# Mutating a nanobody against ribosomal protein uS11

The target is small ribosomal subunit protein uS11 from Dehalococcoides mccartyi.

Target sequence: MAVKKRAGAKKKEKKVIPVGKAYVQATFNNTIVTLTDLQGNVIAWASCGTAGFKGSRKGTPYAAQMAAQTAARKAAESGLRQVEVLVKGPGSGREAAIRSLQASGINVTAIRDVTPIPHNGCRPPKRRRV

Starting nanobody: QVQLVESGGGLVQPGGSLRLSCAASGFTFDDSLMNWVRQPPGKGLEWVSGINPAFGIRVYADSVEGRFTIIRDNDKKMVYLQMTSLKTEDTAVYYCAKDIILYFDDDDFELEHEGQGTQVTVSS

Here is the predicted structure of the unmutated complex.
């Protein structure tokens, strides 16, 4: 059962945050986009589930595109114009999410893949060297 | 299918501590944003805290920052809210939620919720 409720009318001081960071987690089952300021304070976040995709559709590039677009639209209201992207995970949505941030008018100045190095017993799922 | 079961609420004096638990099932927990929201008596729903699964980013409402800690345990599929220095204003039903959209500027959000929540009452 879904409960949709709105927060109270407490209004915070609006800040203009022109430069920040984008954190993209792309797994086989979901893509999550989190937009922050340079101190790591979250401006907006969204996932494929919050964009209305379910099941295997959450792992698609299209769902990732929509998650990134959702987060970016809200962050743009705070004046976010420029990010460095940190990306984790092997999912098919990682490139789509990054391209969608750019298409939403956010200048991407750097992209860092911070996927954890597999410990000798912790391999990324389904990844194989060719 | 999605089930979120909150527990750990109770009656506590101001300045006291509680730890809330949320047991999750029916979805890929490790890929989900997890959150705590609360509904004070006679008031609307208010977001409390959230935690990102991969980057470990934790975020708190201003009213609880420094007093509450969100914790996730992917092995047990659990989310916790460690509450300290509780105030009477923290009295509410607390709900665990997944995959909410959060906008800090206007506190607007949408959530899906499957349970009854857990009551926290802070009273002298």
């Amino acid at each position: 059962m879904a409960v949709k409720k709105r927060a109270g009318a407490k209004k915070k001081e609006k800040k203009v945050i022109p430069v920040g960071k984008a954190y993209v987690q792309a797994t086989f089952n979901n893509t999550i986009v989190t937009l922050t300021d340079l101190q790591g304070n979250v401006i907006a976040w969204a996932s494929c589930g919050t964009a209305g995709f379910k099941g295997s559709r959450k792992g698609t590039p299209y769902a990732a595109q929509m998650a990134a677009q959702t987060a970016a639209r809200k962050a743009a209201e705070s004046g976010l114009r420029q990010v460095e992207v940190l990306v984790k995970g092997p999912g098919s949505g990682r490139e789509a999410a990054i391209r969608s941030l750019q298409a939403s008018g956010i200048n991407v100045t750097a992209i860092r893949d911070v996927t954890p190095i597999p410990h000798n017993g912790c391999r990324p799922p389904k990844r194989r060297r060719v | 299918q999605v089930q979120l079961v909150e527990s750990g609420g109770g009656l506590v004096q101001p300045g006291g501590s509680l730890r809330l638990s949320c047991a999750a099932s029916g979805f890929t927990f490790d890929d989900s944003l997890m959150n705590w929201v609360r509904q004070p008596p006679g008031k609307g729903l208010e977001w409390v805290s959230g935690i990102n699964p991969a980057f470990g980013i934790r975020v708190y409402a201003d009213s609880v920052e420094g007093r509450f800690t969100i914790i996730r345990d992917n092995d047990k599929k659990m989310v916790y809210l460690q509450m300290t220095s509780l105030k009477t204003e923290d009295t509410a039903v607390y709900y665990c939620a997944k995959d909410i959209i959060l906008y800090f500027d206007d506190d607007d959000f949408e959530l899906e919720h499957e349970g009854q929540g857990t009551q926290v009452t802070v009273s002298s």

All structures and outcomes here are computed predictions rather than measurements, and real binding may differ.

## L33Q/L111T

The calculation is indifferent to L33Q/L111T (residues are numbered sequentially along each chain), so the starting nanobody remains the working design. Binder L33 rests against target I32 and W45, while the more polar glutamine keeps only W45. Position 111 only grazes the target's N-terminal tail with either side chain. The pose shifts, with contacts gained and lost elsewhere.

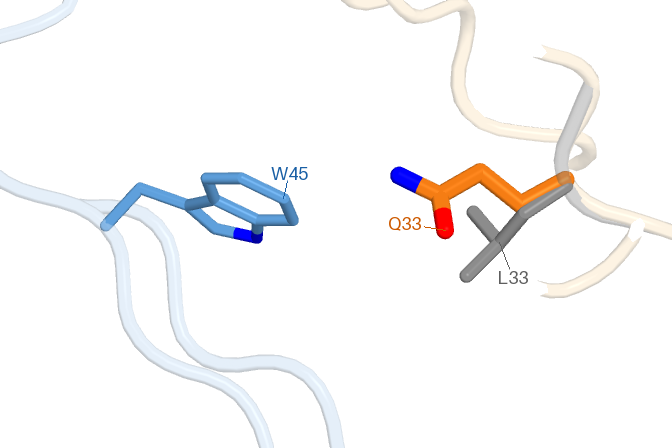
L33Q beside target W45, with the old binder laid onto the new pose, the old side chain gray, the new one orange and target residues blue. Dashes in these pictures mark polar contacts in a single prediction; the text goes by what most predictions agree on, which may be fewer bonds.

## N52M/D107G

N52M/D107G also comes out about even and is not kept. Binder N52 hydrogen-bonds to target T34, whereas methionine lies against target I32 and T34, so packing may compensate for the lost bond as the pose shifts. Position 107 has little contact before or after.

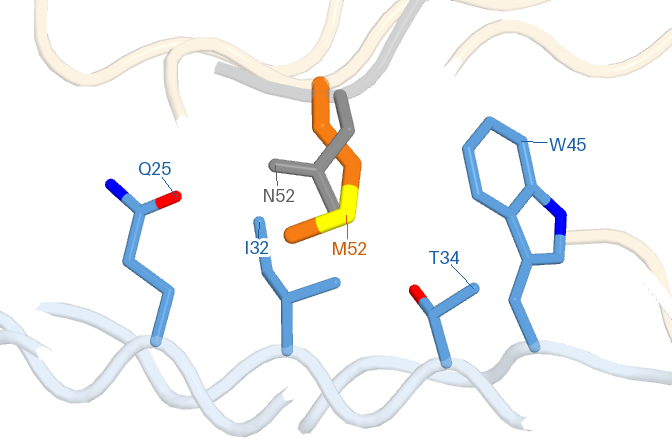
N52M with target Q25, I32, T34 and W45.

## A54T/F55Q

A54T/F55Q is disfavored by the calculation. In the working design, A54 makes backbone hydrogen bonds with target Q25 and K88, and F55 sits against target Y23, V24, Q25, L86, K88 and V114. The mutant cannot be placed reliably. Glutamine probably covers this largely hydrophobic patch less well than an aromatic ring, though the branched threonine could also be responsible.

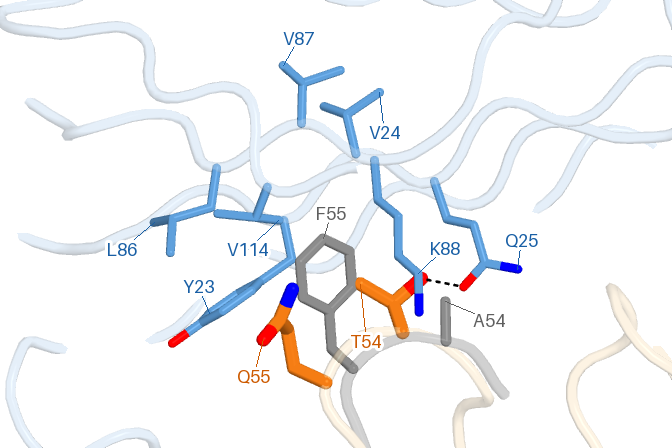
A54T/F55Q with target Y23, V24, Q25, L86, K88 and V114.

## D31R/S32I

The calculation disfavors D31R/S32I. Binder D31 hydrogen-bonds to target T27 and N29 and has a backbone bond with N30, while binder S32 just brushes target I32. No dependable pose emerges for the mutant. A long, positive arginine may not fit the polar site that aspartate occupies, but its effect cannot be separated from the isoleucine's.

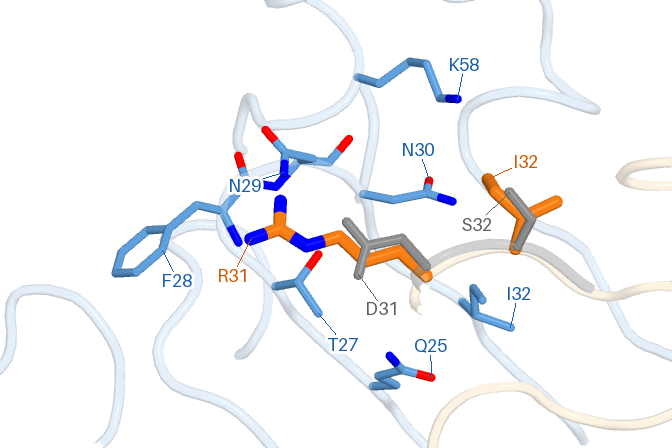
D31R/S32I laid onto the earlier pose, near target T27, N29, N30 and I32.

## D31Y/F109L

D31Y/F109L is likewise disfavored. It replaces the same aspartate, along with the ring that rests on target A7, and its placement is uncertain. Both mutants that remove binder D31 lose ground, suggesting that this short hydrogen-bond acceptor matters.

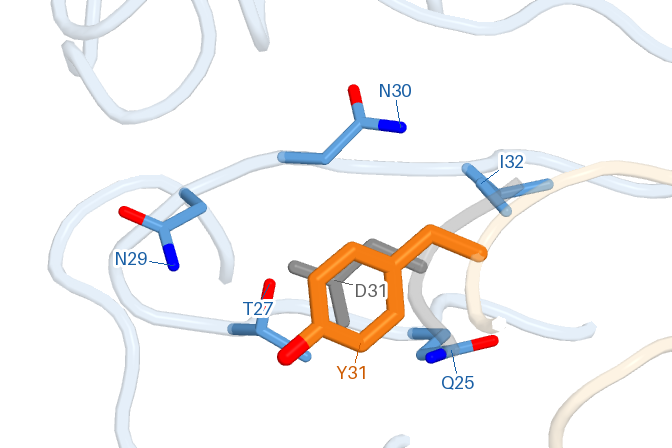
D31Y with target Q25, T27, N29, N30 and I32.

## I100F/D107Y

I100F/D107Y is neither favored nor disfavored, and is set aside. Binder I100 has a backbone hydrogen bond with target W45, but phenylalanine only skims W45 and T50. Tyrosine at 107 stays peripheral. Binder D105 gains a salt bridge to target K14 while binder D106 loses its bridge to target K74, changes that may offset each other.

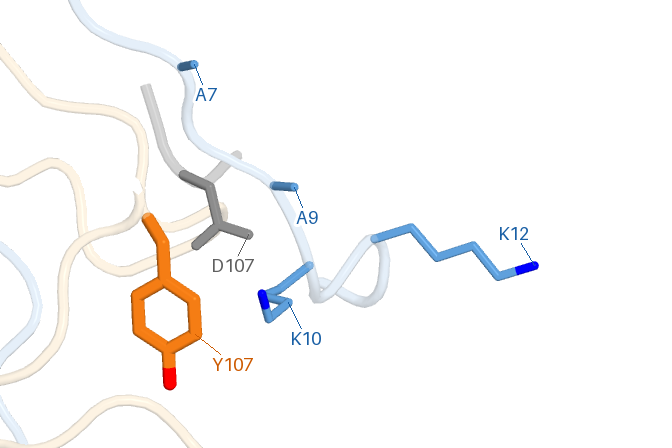
D107Y near target A7, A9, K10 and K12.

## D107N/F109T

With D107N/F109T, the calculation sees little difference, and the working design stays. Binder N107 gains a backbone hydrogen bond with target R6, but the small threonine gives up the packing of F109 against target A7. That ring appears dispensable, at least in this combination.

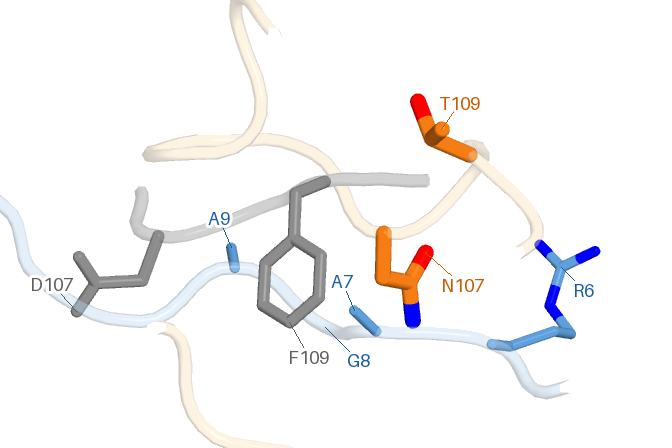
D107N/F109T with target R6, A7, G8 and A9, the old binder laid onto the new pose.

## L102F/F104R

L102F/F104R is strongly favored by the calculation and becomes the working design. Binder L102 packs only against target W45. The larger phenylalanine also reaches V42 and I43, and its backbone hydrogen-bonds to that of W45.

At 104, the old ring rests on target V42. Arginine instead lies along target I17 and I43, pairs its backbone with that of I43, and hydrogen-bonds to S78 and the K15 backbone. A long aliphatic stem with a polar tip plausibly suits this mixed surface. Nearby, binder Y103 gains a bond to the target K74 backbone, and binder D105 settles against target K14. Neither mutation is tested alone, so the credit belongs to the pair.

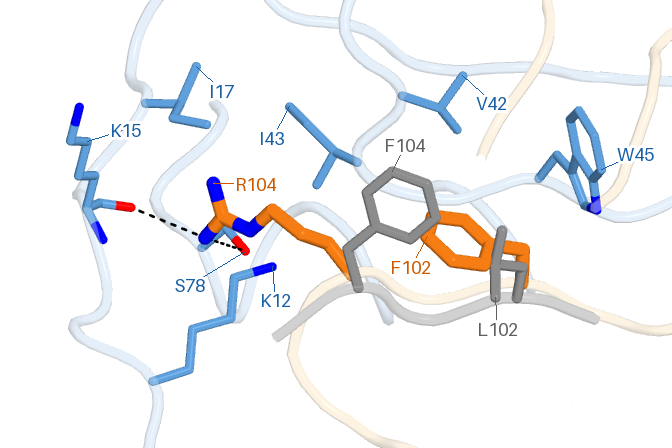
L102F/F104R with target K15, I17, V42, I43, W45 and S78.

## G50I/D108M

Against the new working design, G50I/D108M is strongly disfavored. Binder G50 lies just within reach of target W45, and binder D108 forms a salt bridge with target R6. The mutant has no trustworthy pose to inspect, but isoleucine may crowd a place where only a small residue fits, and methionine cannot supply the charge.

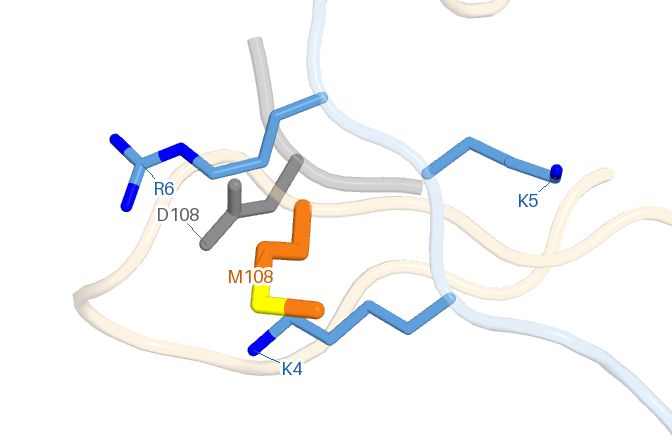
D108M laid onto the earlier pose, beside target K4, K5 and R6.

## N52H/V59W

The calculation disfavors N52H/V59W by a wide margin. Before the change, binder N52 bonds to target T34 and binder V59 touches target V42 and W45. Afterward, the complex is not predicted with confidence. Since methionine is tolerated at 52 in the starting design, the bulky tryptophan is a reasonable suspect, although histidine's rigid ring may also fit poorly.

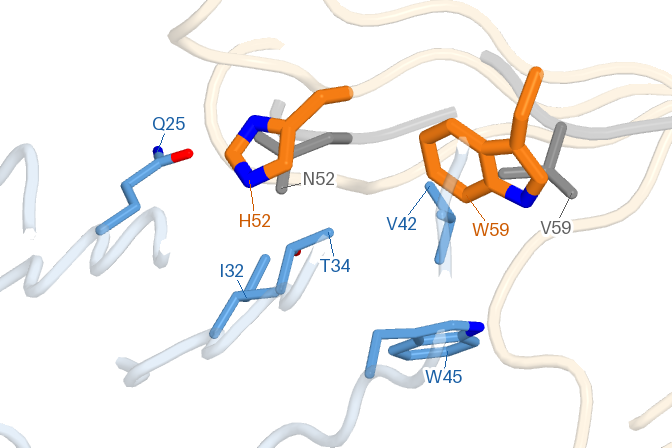
N52H/V59W with target Q25, I32, T34, V42 and W45.

## F102L/R104P

F102L/R104P is heavily disfavored. Back as leucine, binder position 102 retains its packing and backbone bond with target W45 but lets go of V42 and I43. Proline at 104 touches only target V42. It has neither arginine's polar tip nor a backbone NH, which probably explains why the hydrogen bonds to target K15, I43 and S78 disappear.

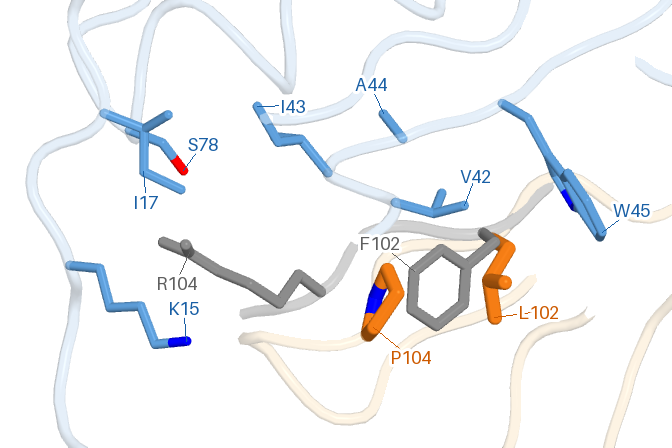
F102L/R104P with target K15, I17, V42, I43, W45 and S78.

## Y103F/R104F

The calculation sharply disfavors Y103F/R104F. Binder Y103 lies against target I43, K74 and E77, with hydrogen bonds to E77, S78 and the K74 backbone. In the mutant, the ring lacks its hydroxyl and rests on target T70 instead, while binder F104 hardly reaches target I43. Binder F102 is still present, so it seems unable to sustain the improvement without its polar neighbors.

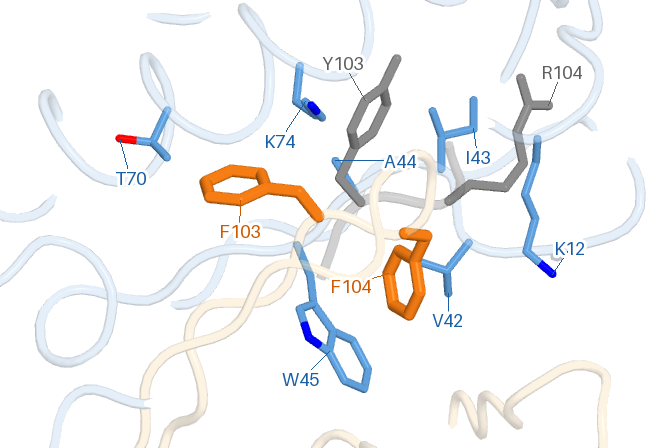
Y103F/R104F with target V42, I43, W45, T70 and K74.

## Y103F/D105G

Y103F/D105G is disfavored, though less severely. Binder F103 keeps only its packing against target K74, and glycine loses the contacts that D105 makes with target K14 and S78. Both mutations remove hydrogen bonds to the target helix, a likely source of the cost. Retaining binder R104 may be why the loss is milder than in the previous mutant.

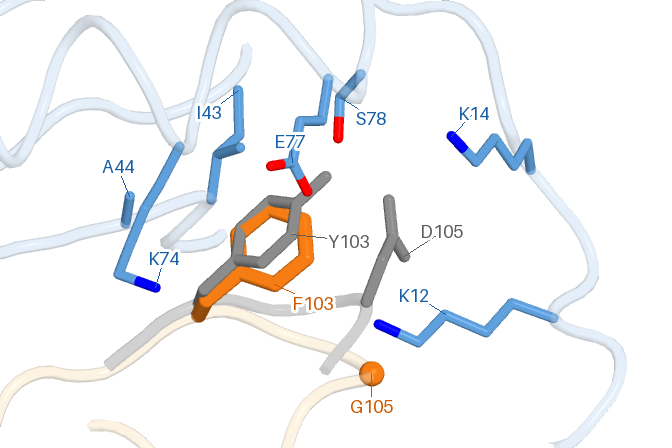
Y103F/D105G with target K14, I43, K74, E77 and S78.

## P53T/Y103E

P53T/Y103E is strongly disfavored by the calculation. Threonine loses the contact of binder P53 with target I32. Glutamate at 103 forms a salt bridge with target K74, but it also approaches the negative E77 and gives up tyrosine's other contacts. The new bridge apparently cannot make up for the combined losses.

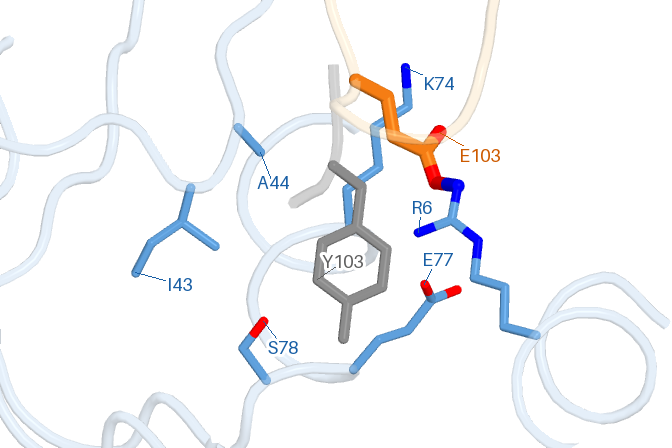
Y103E with target I43, A44, K74, E77 and S78.

## N52D/I57L

The calculation favors N52D/I57L, and both mutations join the working design. Leucine at 57 keeps isoleucine's contact with target Y23 and adds T34. Aspartate at 52 loses the hydrogen bond to target T34 and only grazes W45. Leucine's different branching may fit this strand surface better. However, bonds from binder A54 to target Q25 and from binder Y103 to the target K74 backbone also disappear, so the contacts do not fully explain the gain.

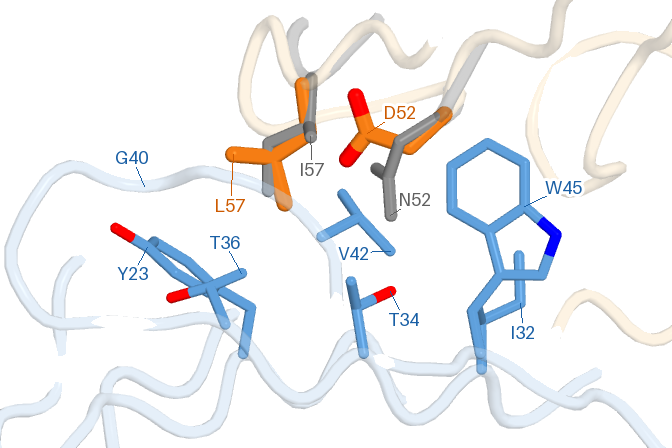
N52D/I57L with target Y23, I32, T34, V42 and W45.

## L33F/F55W

L33F/F55W is strongly disfavored and is not carried forward. Binder F33 keeps leucine's contact with target W45 but loses I32. Tryptophan at 55 adds target V87 and V114 while leaving Q25. The pose shifts, and binder D31 loses its bonds with target T27 and N30. The larger side chains may push the nanobody away from that polar site.

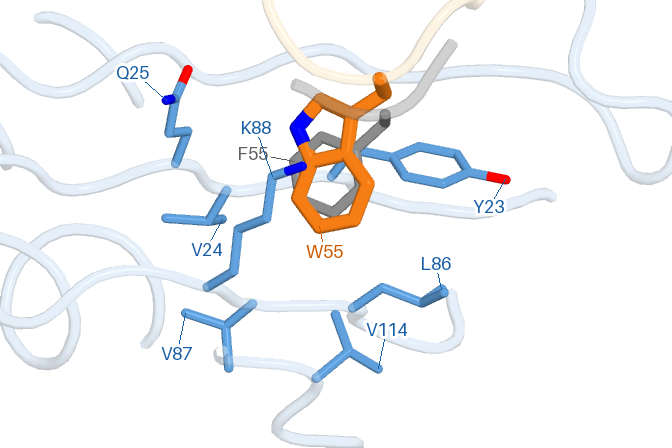
F55W with target Y23, V24, Q25, L86, V87, K88 and V114.

## The final design

The best design overall carries N52D/I57L/L102F/F104R. The calculation strongly favors it over the start, with moderate confidence in the predicted interface.

Final sequence: QVQLVESGGGLVQPGGSLRLSCAASGFTFDDSLMNWVRQPPGKGLEWVSGIDPAFGLRVYADSVEGRFTIIRDNDKKMVYLQMTSLKTEDTAVYYCAKDIIFYRDDDDFELEHEGQGTQVTVSS

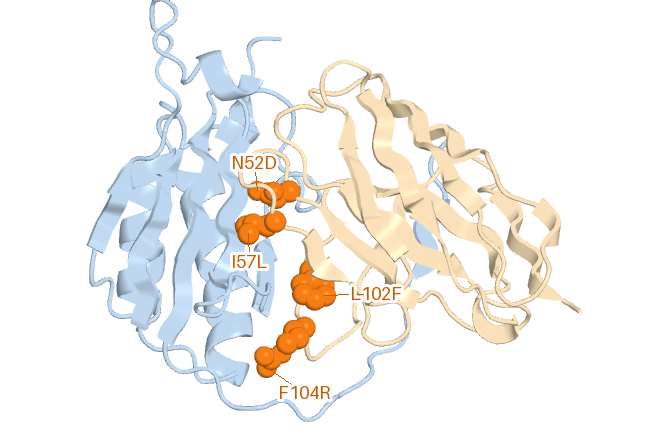
The whole final complex, with the target pale blue, the binder pale orange and side chains that differ from the start as orange spheres.

## What this target wants from a binder

The predictions favor a binder loop that pairs its backbone with target I43 and W45 and covers the surrounding surface. Binder F102 supplies a broad hydrophobic ring, while Y103 and R104 combine packing with hydrogen bonds to target S78, which D105 also reaches. Mutants that strip these polar groups or put proline at 104 are disfavored.

Across the target's strands, the preferred binder has a short acceptor at D31, a small residue at A54, and hydrophobic side chains at L33, P53, F55, L57 and V59. The hydrogen bond from position 52 appears optional. Acidic residues complement the target's positive charges: binder D62, D108, E110 and E112 pair with the basic N-terminal tail, although only D108 among them is tested. Binder position 107 tolerates varied side chains.

The predictions argue against extra bulk at binder positions 33, 50, 55 and 59, replacing D31 or D108, and placing an acid at 103 next to target E77. Every mutant changes two residues, so these single-position preferences remain inferences.